# Mutating a minibinder against an archaeal Fido domain protein

A helical tyrosine, with hydrophobic neighbours and charged residues nearby, marks the site on this target, a Fido domain-containing protein from Archaea. Every structure and binding outcome here is computed, not measured.

Target sequence: MVWIPSVEYIEVLFEDQIKIGHLMNRQGVISTLDKVKWGIPFQNAPTIWDQVATLYKEIVENHNFSEGNKKIGSLLAYIFLDKKGYEFFPPEGEIYRMTMNVAQGLRKFDELKEWFQKNSKKIQ

Starting binder, 69 residues: MTLKKALSQLDYALKYGFSDEKRAEKLYKKLIKKLKKEGKYKDAVKLTKKYKRYIKLQRKIRKIVKELS

The predicted pose of the binder on its target:
């Protein structure tokens, strides 16, 4: 089965790496994970790039945590791609700038897909 | 011990102990020692690559958390 994080995985990651803040809207996270897993109804199955862009964008934007949404969304993107066999390596400073722009609603889904794909290489 | 079993044990520890590099290192050393005692040097190389990838990822994660603080 293709690995998708569970909400329990995300909570453990948050407590371990971020620590400050807490999960307020568990169902919001579950909804995002369902989209990551199944994609949009009546469309083709999601690609890895669809999945990471959905995961990153929604977790950063949706305020499911009291704080740390930018952090947990960014961590999940790196971890998801690693589990899929890709190293994500954006230029220095780009993760900060992109995450800030996404949190402000300034980035479209297709832009994020391209950014992840451009800055990822398959781990040999 | 098989490489598949060793990878599964290491992956489980990494999944639920993200920041505890000491625990991950202890398990890695135990598994590598057992593989080498059994003459499974190619498997030891593969396990080492997985462990080094984990450590690299963990260090990136800490840097990202710091940058976004």
């Amino acid at each position: 089965m293709v690995w998708i994080p569970s909400v329990e995985y995300i909570e453990v990651l948050f407590e371990d790496q971020i620590k400050i803040g807490h999960l307020m809207n568990r169902q919001g996270v579950i909804s995002t994970l369902d989209k990551v897993k199944w994609g949009i109804p009546f469309q083709n199955a999601p690609t890895i790039w669809d999945q990471v862009a959905t995961l990153y964008k929604e977790i950063v934007e949706n305020h499911n945590f009291s704080e740390g949404n930018k952090k947990i969304g960014s961590l999940l993107a790196y971890i998801f791609l690693d589990k899929k066999g890709y190293e994500f390596f954006p230029p220095e400073g780009e993760i900060y700038r992109m995450t800030m722009n996404v949190a402000q609603g300034l980035r479209k889904f297709d832009e994020l897909k391209e950014w992840f794909q451009k800055n990822s290489k398959k781990i040999q | 011990m098989t490489l598949k079993k060793a990878l599964s044990q290491l992956d489980y520890a990494l999944k639920y102990g993200f920041s505890d590099e000491k625990r991950a290192e202890k398990l890695y050393k135990k598994l590598i020692k057992k593989l080498k005692k059994e003459g499974k040097y190619k498997d030891a190389v593969k396990l080492t690559k997985k462990y080094k990838r984990y450590i690299k990822l963990q260090r990136k994660i800490r840097k990202i958390v710091k940058e976004l603080s």

Each pair of mutations is made in the working design, the best binder so far, and is carried forward only if predicted binding improves.

## Threonine in place of Ile64, phenylalanine in place of Leu68

On binder helix 3, Ile64 rests against target Leu75 and Tyr78, and Leu68 against target Lys71, Tyr96 and Thr99. In silico, affinity is on par with the working design. Threonine keeps isoleucine's partners. Phenylalanine adds target Lys70 and Ser74, but binder Ser69 loses its hydrogen bond to target Lys71, perhaps offsetting the gain.

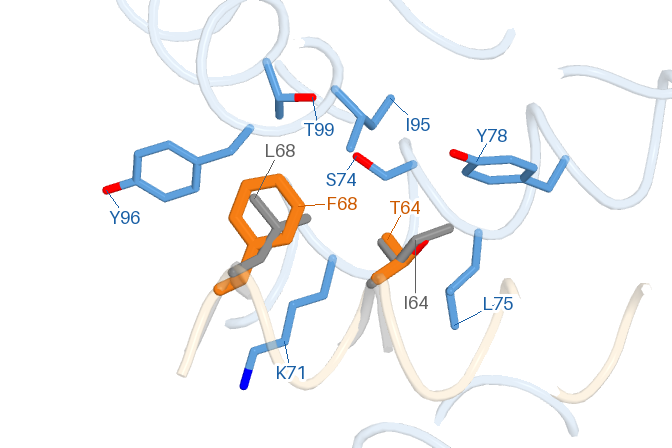
Binder Thr64 and Phe68 near target Leu75, Tyr78 and Tyr96, with old side chains gray, new ones orange and target residues blue. Here and below, any dashes link polar atoms that lie close in one sampled model; the discussion ignores those that don't recur across predictions.

## Glutamine in place of Arg53, lysine in place of Ile64

Binder Arg53, also on helix 3, forms a salt bridge with target Asp82 and touches Ile123; binder Ile64 covers target Leu75 and Tyr78. The modelled pair appears to compromise binding severely. No reliable pose emerges, plausibly because a salt bridge disappears while a charge meets a hydrophobic patch.

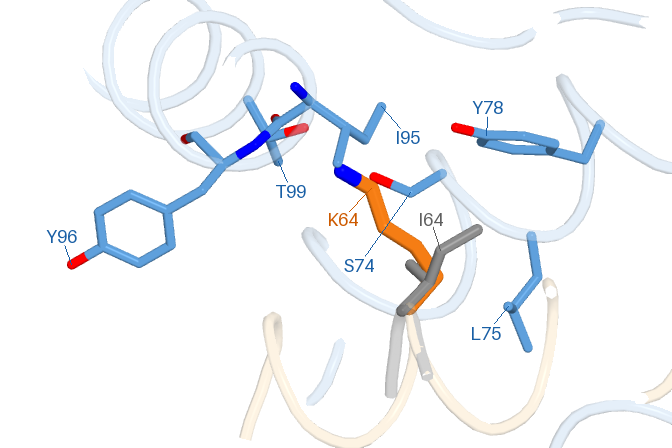
Binder Lys64, laid onto the earlier pose, near target Leu75, Tyr78 and Ile95.

## Isoleucine in place of Lys56, arginine in place of Gln58

Along helix 3, binder Lys56 pairs with target Glu87, and binder Gln58 hydrogen-bonds to target Gln17. After these mutations, the binder is expected to bind as before. Isoleucine only grazes Glu87 and arginine finds no steady partner, suggesting that neither polar link is essential.

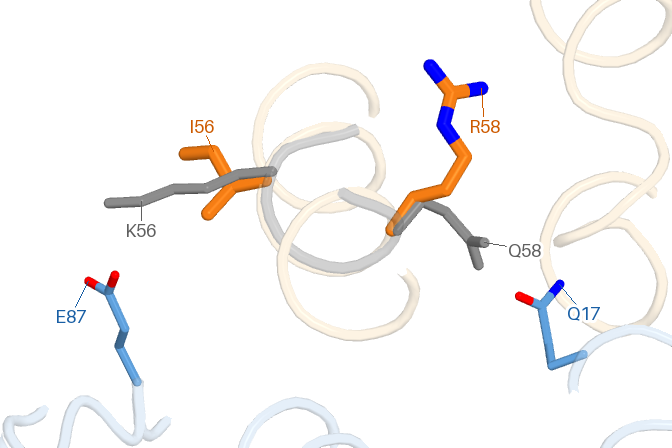
Binder Ile56 and Arg58 with target Gln17 and Glu87.

## Lysine in place of Phe18, leucine in place of Ile61

Phe18, in a binder loop, lies against target Tyr9, Val12, Leu13 and Asp16; Ile61, on binder helix 3, meets target Gln17, Leu75 and Ile79. This variant is predicted to bind more tightly and becomes the working design. Lysine touches target Gln17, while leucine keeps Leu75 and Ile79. Binder Tyr16 now reaches target Ile79 and Lys83 and hydrogen-bonds to Asp82. That rearrangement may explain the gain, though neither mutation can be credited alone.

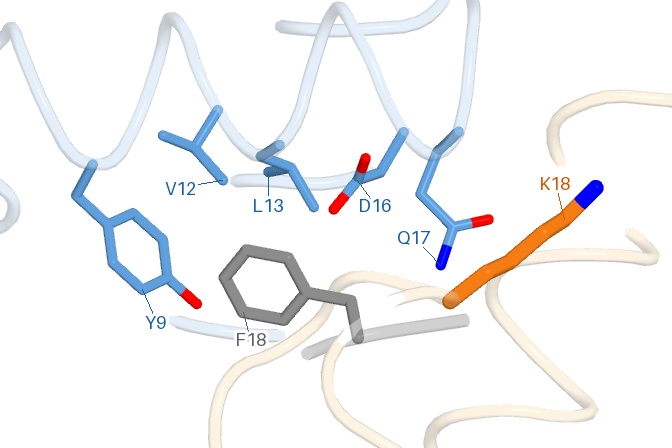
Lysine in place of binder Phe18, with target Tyr9, Asp16 and Gln17.

## Valine in place of Ile64, alanine in place of Ser69

Binder Ile64 sits on target Leu75 and Tyr78, and the binder's terminal Ser69 hydrogen-bonds to target Lys71. Computed affinity is about level with the working design. Valine, also branched and uncharged, keeps both contacts. Alanine cannot make serine's side-chain bond, which seems dispensable.

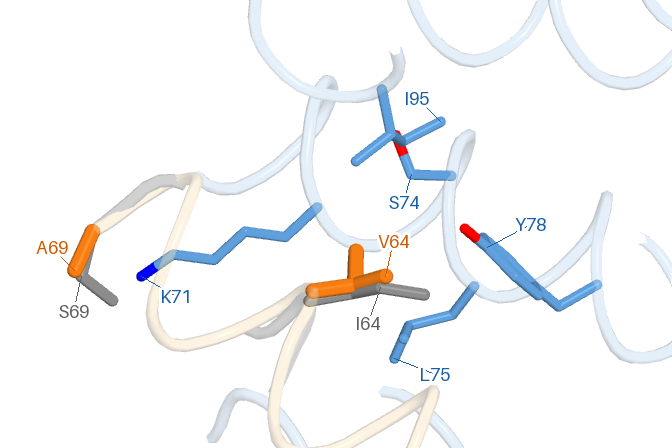
Binder Val64 and Ala69 with target Lys71, Leu75 and Tyr78.

## Lysine in place of Glu67, phenylalanine in place of Leu68

On binder helix 3, Glu67 lies near the similarly charged target Glu92, while Leu68 contacts target Lys71, Tyr96 and Thr99. The pair appears neutral in the model. Lysine brushes Glu92 and phenylalanine adds target Lys70. However, binder Lys60 loses its bonds to target Glu87 and Phe88, and binder Lys63 its salt bridge to target Glu92, possibly cancelling any relief from repulsion.

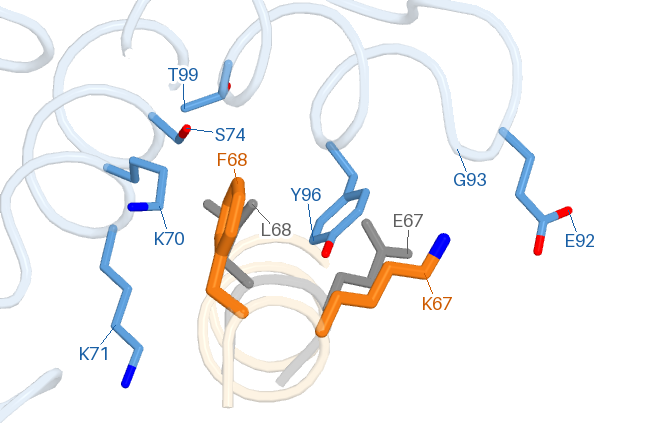
Binder Lys67 and Phe68 with target Lys70, Glu92 and Tyr96.

## Glutamate in place of Ile64, alanine in place of Glu67

Binder Ile64 contacts target Leu75 and Tyr78; binder Glu67 neighbours target Glu92. With both replaced, the binder is expected to bind far more loosely, and it cannot be placed confidently. Both charges have now fared badly at position 64, suggesting a cost for shielding charge from water there.

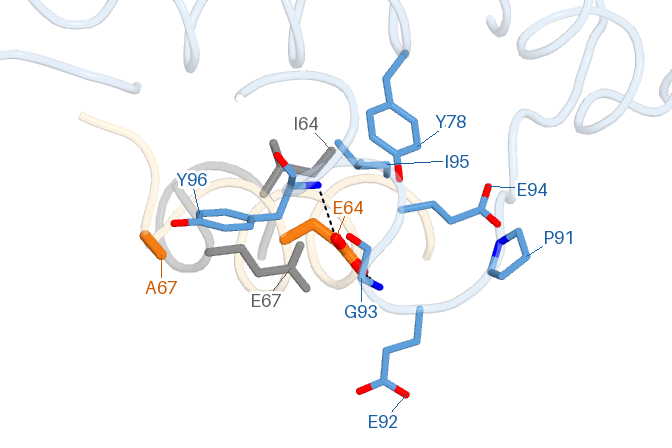
Binder Glu64 and Ala67 with target Tyr78, Glu92 and Ile95.

## Isoleucine in place of Lys5, leucine in place of Lys15

Neither lysine, both on binder helix 1, steadily contacts the target. The variant is predicted to bind about as tightly as the working design. Isoleucine stays unengaged. Leucine meets target Tyr9, but binder Tyr16 releases target Ile79, Asp82 and Lys83, apparently an even trade.

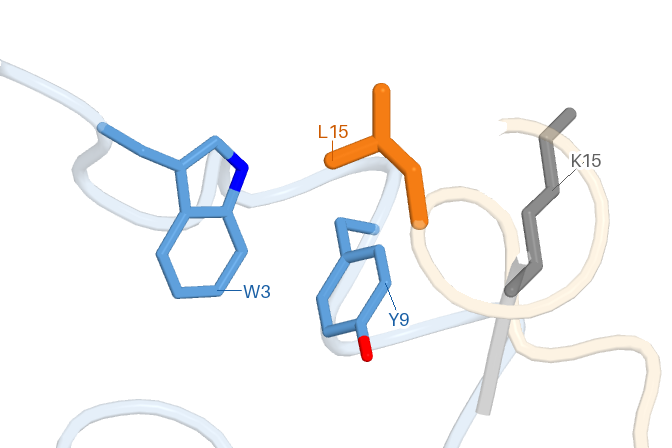
Binder Leu15 with target Trp3 and Tyr9.

## Asparagine in place of Tyr16, tryptophan in place of Val65

Tyr16, on binder helix 1, touches target Tyr9, Ile79 and Lys83 and hydrogen-bonds to Gln17 and Asp82. Val65, on binder helix 3, fits against target Lys71 and Leu75. In silico, affinity declines sharply, leaving no dependable pose. Losing the ring, crowding valine's space, or both could be responsible.

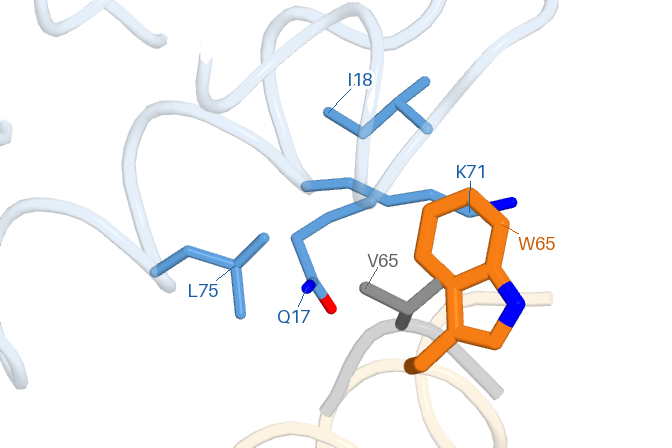
Binder Trp65 with target Lys71 and Leu75.

## Glutamate in place of Gln9, glutamine in place of Gly17

Gln9, on binder helix 1, has no steady target partner; Gly17, in the binder's loop, skims target Asp16 and Gln17. The pair appears to boost predicted binding greatly, and both mutations are kept. Glutamate remains unengaged, while the new glutamine lies against target Ile79 and makes a backbone hydrogen bond with target Gln17.

Its neighbours adjust too. Binder Lys15 gains a backbone hydrogen bond with target Lys83, binder Lys18 meets target Asp16, and binder Tyr16 trades target Ile79, Asp82 and Lys83 for Val12. A better-seated loop is a plausible cause, although neither mutation is tested alone.

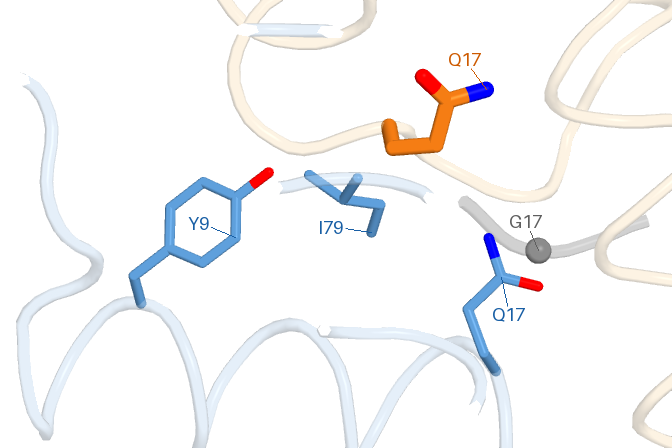
Binder Gln17 with target Tyr9, Gln17 and Ile79, the old binder laid onto the new pose.

## Glutamate in place of Lys18, phenylalanine in place of Ser19

Both binder loop residues hold target Asp16, Lys18 by a salt bridge and Ser19 by hydrogen bonds. After the mutations, binding is expected to be much looser. Glutamate turns to target Tyr9 and Lys83, phenylalanine covers target Tyr9, Val12, Leu13 and Asp16, and binder Lys15 loses its backbone bonds to the target. The new contacts apparently cannot replace that polar network.

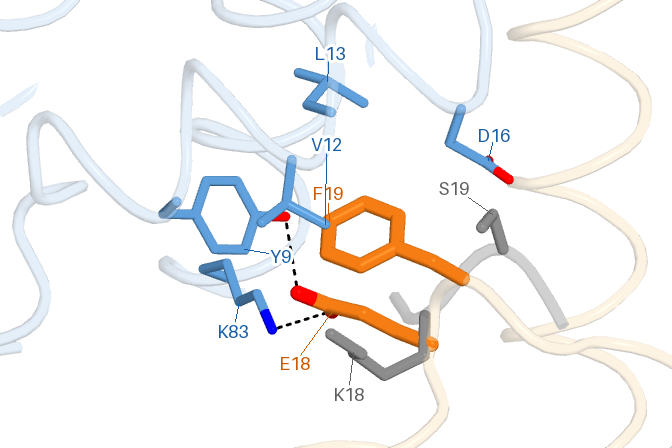
Binder Glu18 and Phe19 with target Tyr9, Asp16 and Lys83, the old binder laid onto the new pose.

## Asparagine in place of Gln58, threonine in place of Ile64

Binder Gln58 hydrogen-bonds to target Gln17, and binder Ile64 now leans on target Tyr78 and Ile95. This variant is predicted to bind more tightly and takes over as the working design. Asparagine scarcely reaches Gln17, threonine contacts target Leu75 and Tyr78, and binder Arg53 regains target Ile123. The smaller side chains may let helix 3 settle better. Threonine earlier belonged to a neutral pair, so context seems to matter.

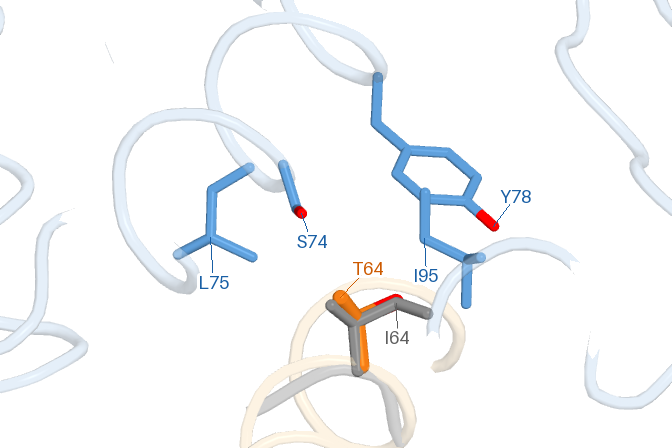
Binder Thr64 with target Leu75, Tyr78 and Ile95.

## Glutamate in place of Asp43, phenylalanine in place of Leu68

On binder helix 3, Asp43 lacks a steady target contact, while Leu68 meets target Lys71, Tyr96 and Thr99. Computed affinity is on par with the working design. Glutamate finds no partner, and phenylalanine again adds target Lys70 as binder Ser69 loses its hydrogen bond. Extra bulk seems to buy little here.

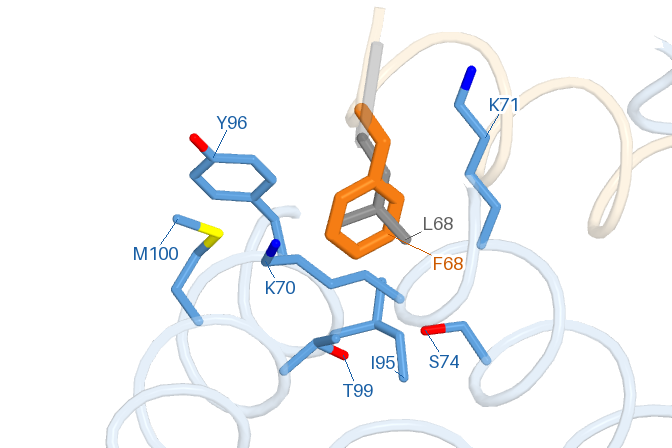
Binder Phe68 with target Lys70, Lys71 and Tyr96.

## Glycine in place of Tyr12, asparagine in place of Ser19

Tyr12, on binder helix 1, grazes target Val12; binder Ser19 hydrogen-bonds to target Asp16. The pair appears to weaken modelled binding badly. Neither replacement holds the target, and binder Tyr16 swings back to target Ile79 and Asp82. Losing serine's bonds may unseat the loop, and flexible glycine may destabilize the helix.

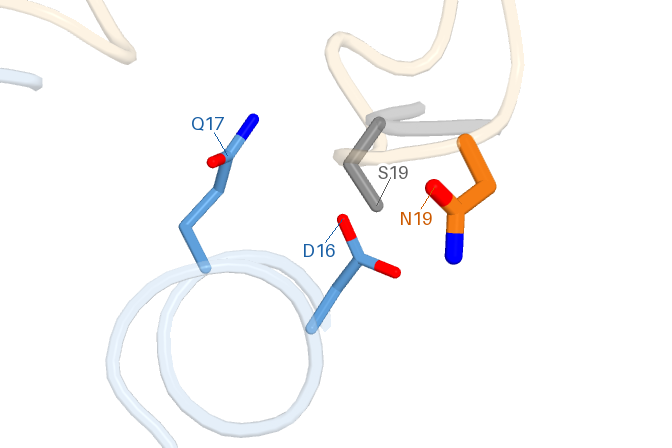
Binder Asn19 with target Asp16 and Gln17.

## Asparagine in place of Tyr16, arginine in place of Glu67

Binder Tyr16 rests on target Tyr9 and Val12; binder Glu67 remains near target Glu92. After these mutations, the binder is expected to bind far more loosely, and its placement is uncertain. Asparagine at position 16 features in both this and an earlier large loss, while a positive charge at 67 was tolerated, so the missing ring is the likelier cause.

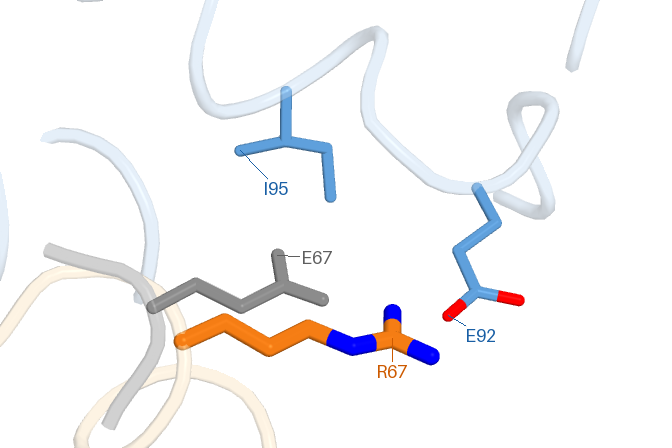
Binder Arg67 with target Glu92 and Ile95.

## Histidine in place of Tyr16, leucine in place of Lys18

Binder Tyr16 contacts target Tyr9 and Val12, and binder Lys18 pairs with target Asp16. This variant is predicted to bind about as tightly as the working design. Histidine keeps the Tyr9 contact, while leucine only brushes the target. Another aromatic ring apparently suffices, and the salt bridge seems optional.

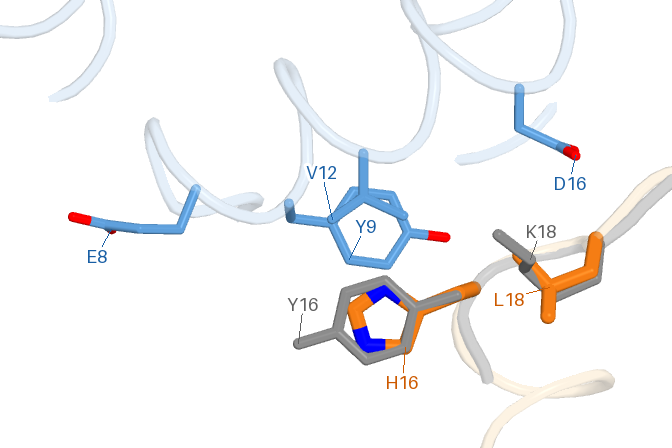
Binder His16 and Leu18 with target Tyr9, Val12 and Asp16.

## What the target wants from a binder

The best design overall carries Glu9, Gln17, Lys18, Asn58, Leu61 and Thr64. Its predicted binding is far better than the starting binder's, and its interface is modelled with confidence.

Final sequence: MTLKKALSELDYALKYQKSDEKRAEKLYKKLIKKLKKEGKYKDAVKLTKKYKRYIKLNRKLRKTVKELS

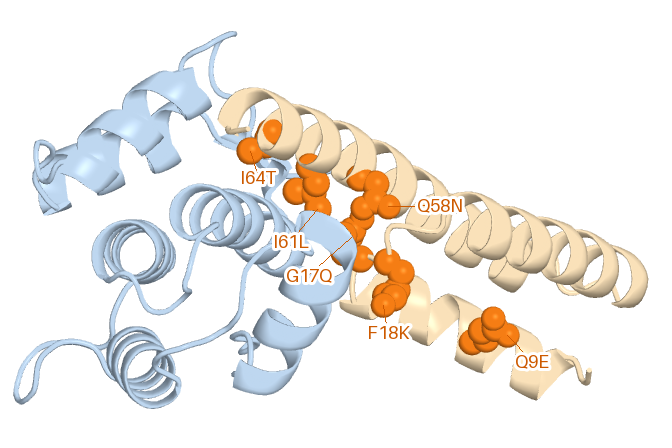
The final complex, with the target pale blue, the binder pale orange and mutated side chains as orange spheres.

The predictions favor a binder helix that lays Leu57, Leu61, Thr64 and Val65 across target Leu75, Tyr78 and Ile79, with binder Leu68 reaching target Tyr96. Position 64 suits a compact, uncharged side chain. Around this core, binder Arg53, Lys56, Lys60 and Lys63 meet target Asp82, Glu87 and Glu92, though not every salt bridge seems necessary.

At the end of binder helix 1 and in the following loop, they favor an aromatic ring at 16 against target Tyr9, glutamine at 17 against target Ile79, and serine at 19 bonded to target Asp16. Judging from paired mutations, the main things to avoid are charge at 64, asparagine at 16, larger replacements for serine at 19 and possibly tryptophan at 65.